Researcher: The target is a phage ABA sandwich domain-containing protein from an unclassified Novosphingobium, possibly just one domain of it. The binder is an antibody Fv.

Target sequence: MSDTRQALEEAFKAIYPEPSREWETWDGARIAEQREEDKASFMRWNDWRICKEARFRRFLDAEAWTDAAMCLVPESHRIVTLTEHVDRGGWYVKLAVHSPHKALPAVEAPTLALALAQACLKARENGDG

Starting heavy and light chains: VH: QVQLLESGAVLARPGTSVKISCKASGFSITFKIMHWVKQRPGQGLEWIGGNDPLTGYTMYDPKFQGRVTITADTSTSTVFMELSSLRSEDTAVYYCARSRRNQFKYWGQGTLVTVSS VL: DIQMTQSPSSLSASVGDRVTITCKASQDIFGNLSWYQQKPEKAPKSLIYYANNLVDGVPSRFSGSGSGTDYTLTISSLQPEDFATYYCLQNDDSVKTFGGGTKVEIK

Modelled complex:
């Protein structure tokens, strides 16, 4: 995958997938109060996700690739290493978990935005079947 | 289920090239760094390199730089390793592996490459 | 490149023994170390990740410990099926490095 916009979009979808609409498939045996609370929780989560996606897409539309990639960094993590390899090209990035503090493996990529995107995917551990 | 299936054993002459494949099923390779590992008969494991289809970036151990090319085809979910200018020291089993949670969680069955005159 | 020194290269032990295998990195790898078991003519199998996390389905007699440059795999009570070669892998750096391996033979 060589298109930076497409790679960032794919990373966003993998990290922040659209949530299930379980209440639309419920059988009639469920309690009305429980169904309404589940719907309310989904609506709050979905509003938060839509706002986050909107910020991300404004950066993509502006071709601000690094700013878009920064939107992918989880609140539970921080960037602890960010290095450009001047001689061979590319960027080296490490994230760490805030609590408990735990440095994660390095990721290298041709650009900082792509290195951040892959590092965020590794932090999320998604993609298994 | 996640599965990595490598191509069959190869008998090759010194100075030629070989290209072996690793077909992935049960996941998209787009988001996964795919690795190749060498093991000579009776010897330990040796990391060759890894390819990241998302970023287009490939990393190699310096010992293999210049003779090895690792590529991926996401449309067929297949990773390739090409080794050129074959020598007797290249006789080995070659594994593909997939990273997950800071480990090589999934491995291919291994491809024996035999280089003989 | 990060050098990994694994010791011992081989050992013999009896069923029920406590077995300890060590890996030393040439620099801090921040716990980014995994352990693998390999039986003859088989692909390696992951045992431990992040230095001390047991992979699902691996028997609890296996454990990992360590930090910084020094890491240890322990088998608390060796079983006949644990005859194998064990490898550590540093995966902190973008260039990965295996330890030299430890062959465990059961007496």
């Amino acid at each position: 995958m060589s298109d930076t916009r497409q790679a960032l979009e794919e990373a966003f979808k993998a990290i922040y997938p659209e949530p299930s609409r379980e209440w639309e498939t419920w059988d009639g045996a469920r309690i009305a109060e429980q169904r309404e609370e589940d719907k309310a929780s989904f609506m709050r989560w979905n509003d938060w996700r839509i706002c986050k996606e909107a910020r991300f897409r404004r950066f993509l539309d502006a071709e601000a690739w690094t700013d878009a990639a920064m939107c992918l960094v989880p609140e539970s993590h921080r960037i602890v290493t960010l290095t450009e390899h001047v001689d061979r090209g590319g960027w080296y990035v490490k994230l760490a978990v805030h609590s408990p503090h735990k440095a994660l493996p390095a990721v290298e990529a041709p650009t900082l935005a792509l290195a951040l995107a892959q590092a965020c995917l590794k932090a999320r551990e998604n993609g298994d079947g | 289920q996640v599965q990595l299936l490598e191509s069959g054993a190869v008998l090759a002459r010194p100075g030629t090239s070989v290209k072996i494949s690793c077909k992935a099923s049960g996941f998209s390779i787009t988001f996964k760094i795919m690795h190749w590992v060498k093991q000579r008969p009776g010897q330990g494991l040796e990391w060759i390199g890894g390819n990241d289809p998302l970023t287009g970036y490939t990393m190699y151990d310096p010992k293999f730089q210049g003779r090895v090319t690792i590529t991926a085809d996401t449309s067929t979910s297949t990773v390739f390793m090409e080794l050129s200018s074959l020598r007797s020291e290249d006789t080995a089993v070659y594994y593909c592996a997939r990273s997950r949670r800071n480990q090589f969680k999934y491995w291919g069955q291994g491809t024996l490459v035999t280089v003989s005159s | 490149d990060i050098q990994m020194t694994q010791s011992p290269s081989s050992l013999s032990a009896s069923v029920g023994d406590r077995v300890t295998i060590t890996c030393k990195a040439s620099q801090d790898i921040f716990g980014n170390l995994s352990w693998y078991q390999q039986k003859p003519e088989k692909a390696p199998k992951s045992l431990i990740y992040y230095a001390n996390n047991l992979v699902d389905g691996v028997p609890s007699r296996f454990s990992g410990s360590g930090s910084g440059t020094d890491y240890t795999l322990t088998i608390s009570s060796l079983q006949p099926e644990d005859f194998a070669t064990y490898y550590c892998l540093q995966n902190d750096d973008s260039v990965k490095t295996f330890g030299g391996g430890t062959k465990v033979e059961i007496k």

Where is the site?

Modeller: It spans helices, strands and loops. The heavy chain meets the helices around target E10 and Q118, while the light chain lies along target K102 to E108. Numbering is sequential within each chain, not an antibody scheme, and residues without a heavy or light label are the target's. All structures and effects here are computed predictions of the interface, not measurements.

Researcher: Do heavy G26->N and heavy F31->Y together impair binding?

Modeller: Yes, predicted binding is severely impaired. Heavy G26 has no stable contact, while heavy F31 rests against E10, A14 and L121. The variant cannot be placed reliably on the target, so neither substitution can be singled out.

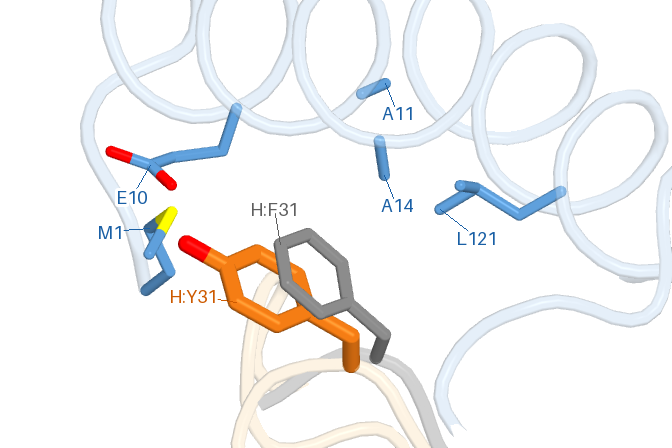
Heavy F31->Y, laid onto the earlier pose near target E10, A14 and L121, with the old side chain gray, the new orange and target residues blue. Throughout, dashed lines are the polar contacts of just the one model drawn; a bond that most other predictions lack is treated as absent in the text.

Researcher: Assume heavy S99->E is introduced. Is binding predicted to drop?

Modeller: No, it's predicted to rise. In CDR-H3, serine makes no lasting contact, whereas glutamate forms a salt bridge with K122. That pairing probably outweighs losing the heavy Y57 hydrogen bond to E108 and the heavy R100 packing against D128. This becomes the baseline.

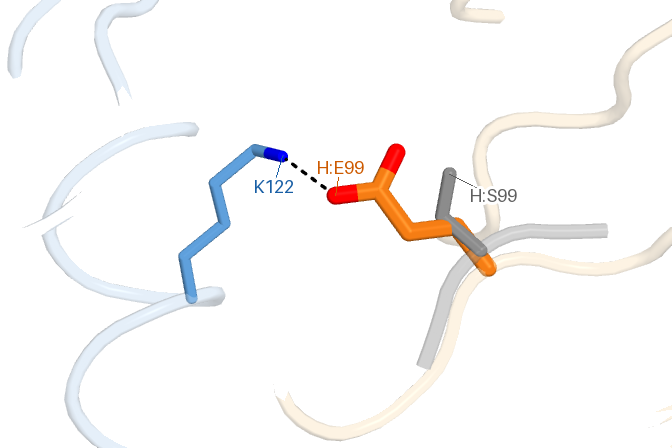
Heavy S99->E beside target K122.

Researcher: What's the likely effect of heavy E99->Y?

Modeller: Likely a large loss in binding. Tyrosine leans against K122 but cannot form the salt bridge, and heavy Y57 regaining its bond to E108 does not compensate. The position appears to want negative charge, so glutamate stays.

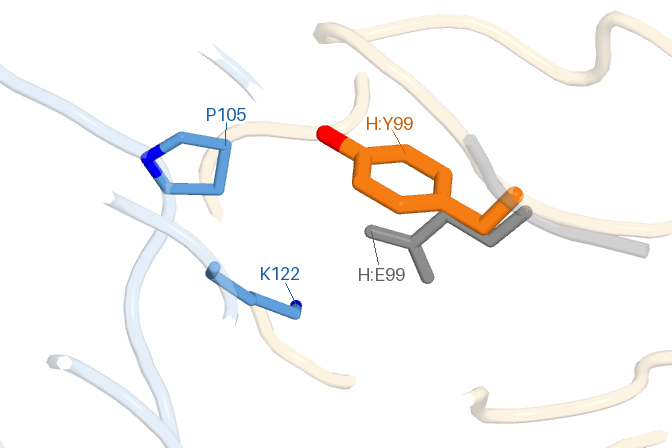
Heavy E99->Y with target P105 and K122.

Researcher: Would heavy F31->L be preferred over the baseline?

Modeller: Yes, it's predicted to bind better and becomes the baseline. This CDR-H1 residue keeps E10 and L121 but lets go of A14. A smaller, flexible side chain may fit the helical surface more easily, though the contacts alone don't explain the gain.

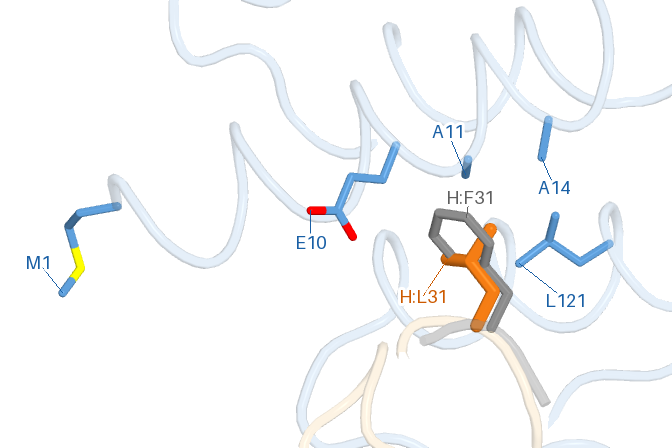
Heavy F31->L with target E10, A14 and L121.

Researcher: Rate heavy R101->N combined with light V95->P.

Modeller: Harmful to binding, most likely. Asparagine keeps the backbone hydrogen bond to E125 but trades arginine's reach to G129 for a bond to G127. Light position 95 has no stable contact either way, yet its neighbour light S94 loses E108, as does heavy M59. Proline may reshape CDR-L3, but this round cannot separate the substitutions. Neither is kept.

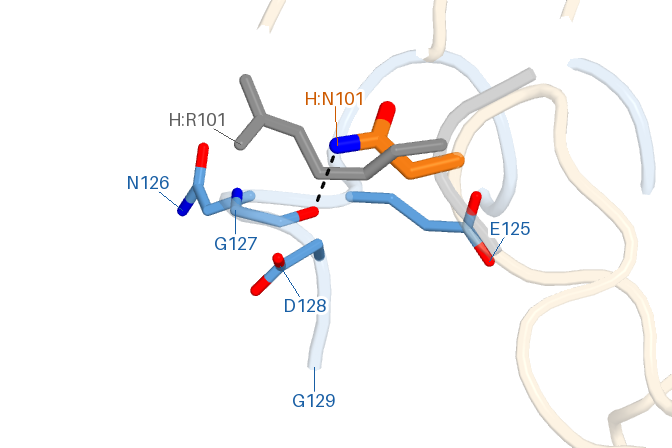
Heavy R101->N beside target E125 to G129.

Researcher: Does heavy Y57->P impair binding?

Modeller: Yes, heavily, in the prediction. Tyrosine covers E108, A109 and P110, while proline touches only P110, and heavy R101 also loses its backbone bond to E125. Proline's constrained backbone may distort CDR-H2. The baseline stands.

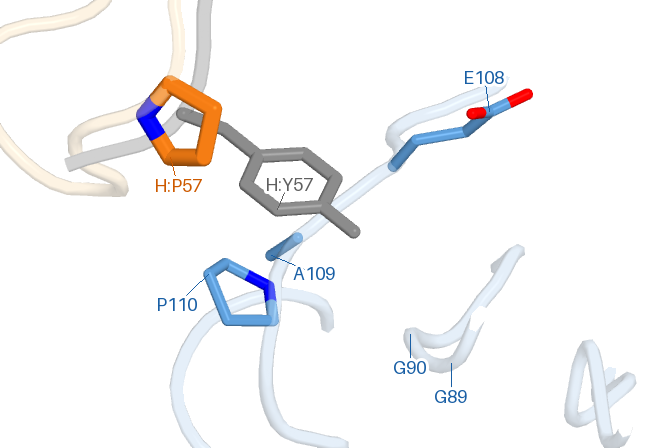
Heavy Y57->P with target E108, A109 and P110.

Researcher: Assume heavy R101->N comes with light F30->Y. Is binding predicted to drop?

Modeller: No, it's predicted to stay about level. Heavy N101 holds only the backbone bond to E125, and heavy K32 loses its salt bridge to that residue. Either ring at light 30 lies against A103. The pair is not adopted.

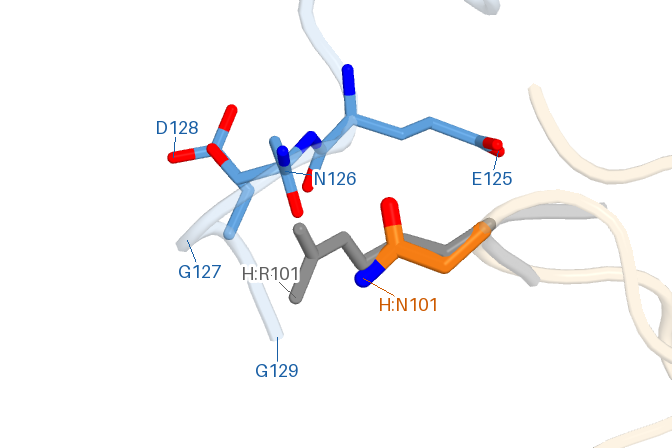
Heavy R101->N with target E125, G127 and G129.

Researcher: What's the likely effect of heavy R101->N alone?

Modeller: Likely no real change, so arginine stays. The backbone bond to E125 survives, and new bonds from heavy N101 to G127 and heavy R100 to N126 may offset the lost G129 contacts and heavy K32 salt bridge. That suggests light V95->P, alone or in combination, accounts for its pair's loss.

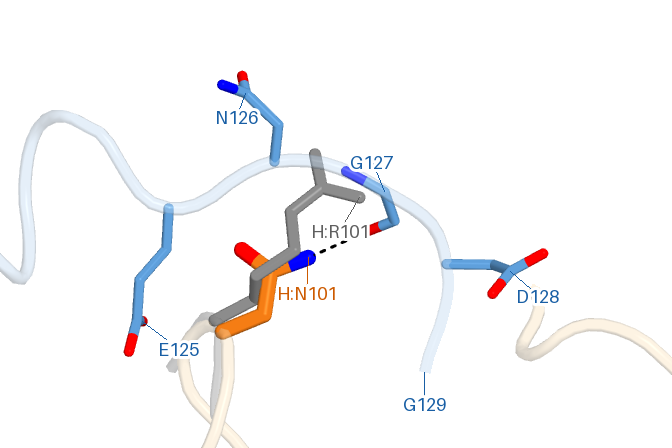
Heavy R101->N near the target stretch from E125 to G129.

Researcher: Would light F30->Y alone be preferred over the baseline?

Modeller: No, neither is predicted to bind better. Both rings in CDR-L1 rest on A103, and the added hydroxyl finds no partner. Phenylalanine remains.

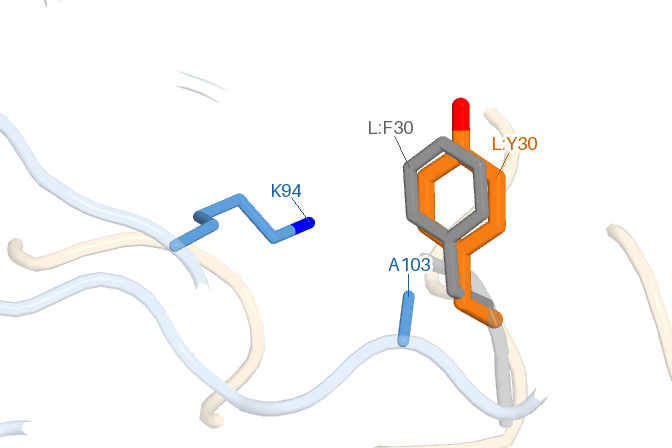
Light F30->Y with target K94 and A103.

Researcher: Rate heavy N102->Y together with light Y50->F.

Modeller: Beneficial, most likely, and the pair enters the baseline. Heavy N102 touches only P105. Tyrosine fits against L104, P105 and K122 and hydrogen-bonds to the backbone of K122 and A123. Light F50, in CDR-L2, keeps K102 and L104 while exchanging N126 for P105.

Both rings thus cover a nonpolar loop patch, which plausibly helps, although the credit cannot be divided. Elsewhere, heavy R98 gains a salt bridge to E125, heavy Y57 bonds to E108 again, and the light F30 backbone bonds to K102.

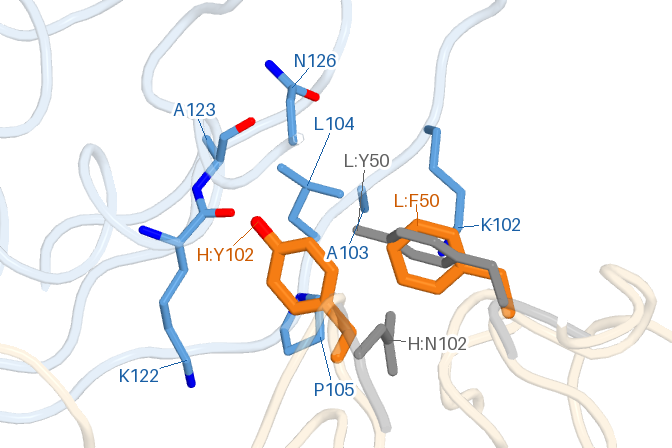
Light Y50->F and heavy N102->Y with target K102, L104, P105, K122 and A123.

Researcher: Does heavy R101->N impair binding on this baseline?

Modeller: No, predicted binding is left intact. Here arginine offers only a backbone bond to E125, and asparagine merely grazes that residue. The position seems to contribute little, and it stays unchanged.

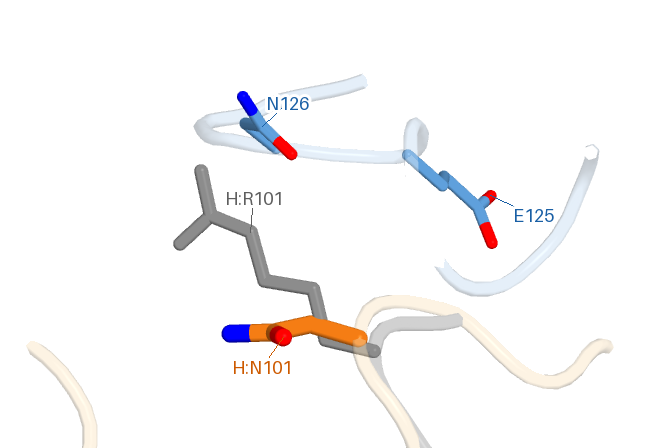
Heavy R101->N with target E125 and N126.

Researcher: Assume heavy Q103->H is introduced. Is binding predicted to drop?

Modeller: No, it's predicted to hold level. Neither residue engages the target consistently. Light K96 is no longer close to the like-charged K122, but no benefit shows, and the baseline stays.

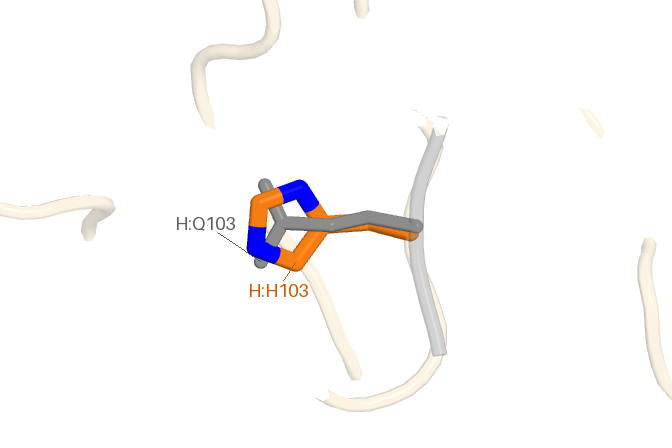
Heavy Q103->H, with no target residue near enough to draw.

Researcher: What's the likely effect of heavy L31->R with heavy D52->G?

Modeller: Likely little change. Arginine gives up L121 but forms a salt bridge with E10 and touches A14, and heavy K32 pairs with D128. Glycine forfeits aspartate's hydrogen bond to Q118, while heavy L54 slips off A117 and Q118. Gains and losses may cancel. Neither substitution is carried forward.

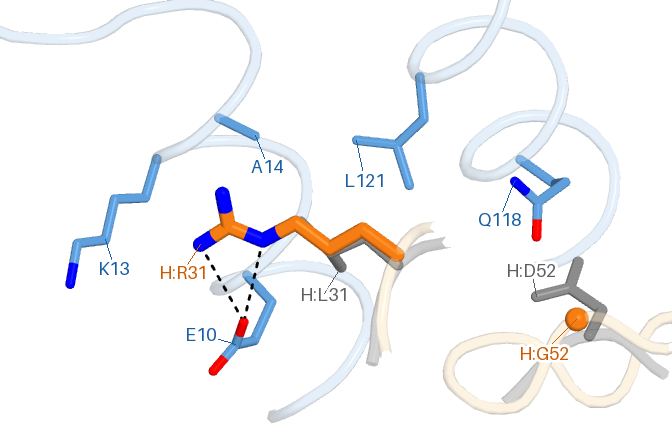
Heavy L31->R and heavy D52->G with target E10, A14, Q118 and L121.

Researcher: Would heavy R100->K be preferred over the baseline?

Modeller: No, they're predicted to bind about equally. Arginine bonds to the G127 backbone, while lysine lies against E125 and G129. Either long, positive side chain seems to suit this acidic tail, so arginine remains.

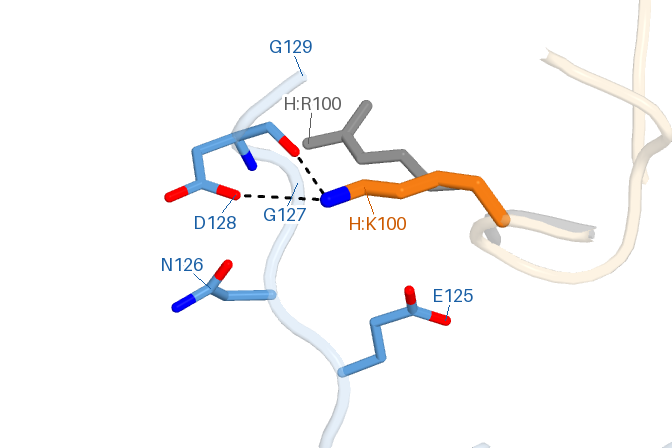
Heavy R100->K with target E125, G127 and G129.

Researcher: Rate heavy T55->I plus heavy Y57->V.

Modeller: Neutral, most likely, and not adopted. Isoleucine keeps A109 and L114 and adds Q118. Valine retains only P110, dropping tyrosine's packing on the strand and its bonds to G89 and E108. Isoleucine may compensate, or those bonds may matter little. Since proline also keeps only P110, its large loss may owe more to backbone shape.

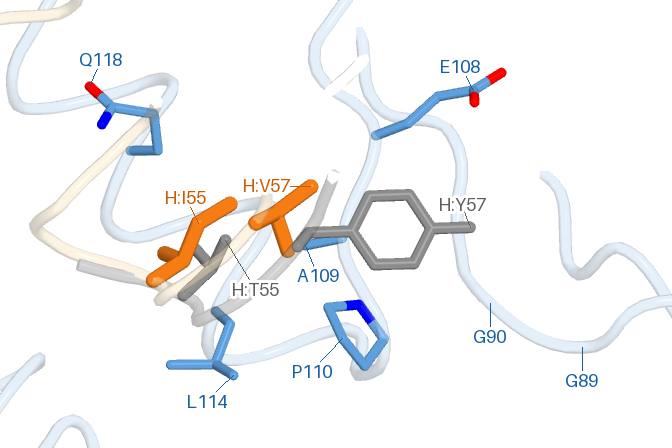
Heavy T55->I and heavy Y57->V with target G89, E108, P110, L114 and Q118.

Researcher: Do heavy D52->S and heavy E99->L together impair binding?

Modeller: Yes, predicted binding is impaired, and both are dropped. Serine still hydrogen-bonds to Q118 but packs less, and heavy L54 loses A117 and Q118. Leucine only brushes K122 and E125. The missing salt bridge is a plausible cause, given the tyrosine result at heavy 99, but it isn't isolated here.

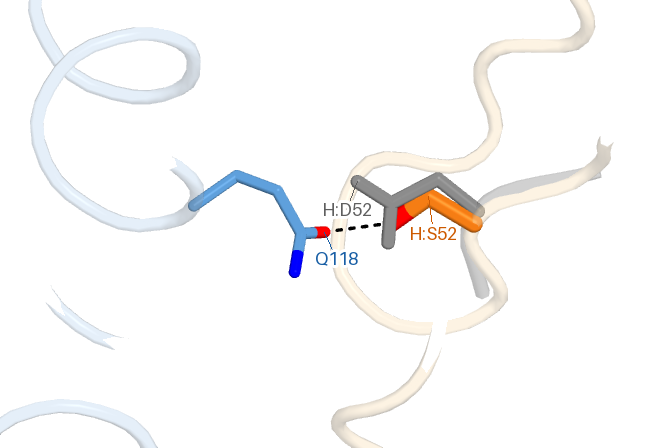
Heavy D52->S beside target Q118.

Researcher: Assume heavy Y102->L and light F30->L are introduced. Is binding predicted to drop?

Modeller: Yes, it's predicted to drop, so the baseline holds. Heavy L102 touches P105 and N126 but loses L104 and, lacking a hydroxyl, the bonds to K122 and A123. Light L30 keeps A103, though both it and light N32 lose hydrogen bonds to K102. Either substitution could be responsible.

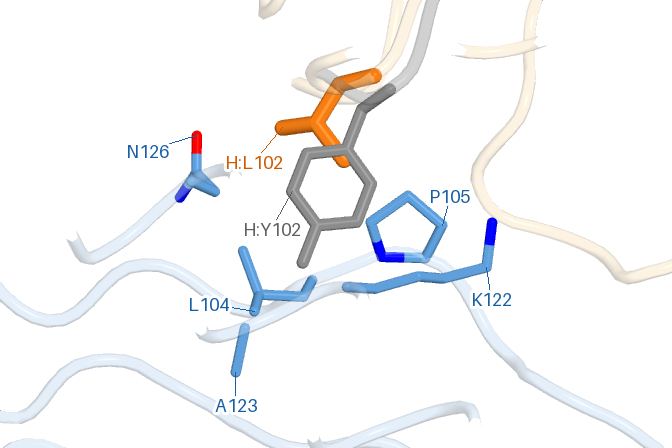
Heavy Y102->L with target L104, P105, K122, A123 and N126.

Researcher: Which design comes out best overall?

Modeller: The one carrying heavy F31->L, heavy S99->E, heavy N102->Y and light Y50->F. It is predicted to bind far better than the start, with a confidently modelled interface.

Final sequences: VH: QVQLLESGAVLARPGTSVKISCKASGFSITLKIMHWVKQRPGQGLEWIGGNDPLTGYTMYDPKFQGRVTITADTSTSTVFMELSSLRSEDTAVYYCARERRYQFKYWGQGTLVTVSS VL: DIQMTQSPSSLSASVGDRVTITCKASQDIFGNLSWYQQKPEKAPKSLIYFANNLVDGVPSRFSGSGSGTDYTLTISSLQPEDFATYYCLQNDDSVKTFGGGTKVEIK

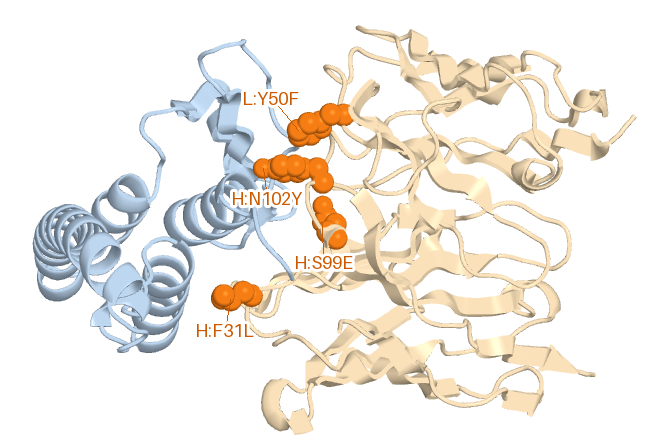
The whole final complex, with the target pale blue, the binder pale orange and side chains that differ from the start as orange spheres.

Researcher: What does this target want from a binder?

Modeller: The predictions favor glutamate at heavy 99 to pair with K122, and leucine over phenylalanine at heavy 31, against E10 and L121. They also favor tyrosine at heavy 102 together with phenylalanine at light 50, covering L104 and P105, with the tyrosine bonding to nearby target backbone.

Supporting contacts come from heavy D52 and heavy L54 at Q118, heavy Y57 at E108, heavy K32 and heavy R98 at E125, and light D92 at K94. Heavy 100, 101 and 103 and light 30 tolerate the single substitutions tried, without predicted gain.

The predictions argue against uncharged residues at heavy 99 and proline at heavy 57. With less certainty about which substitution is at fault, they also disfavor proline at light 95, leucines at both heavy 102 and light 30, and heavy G26->N with heavy F31->Y.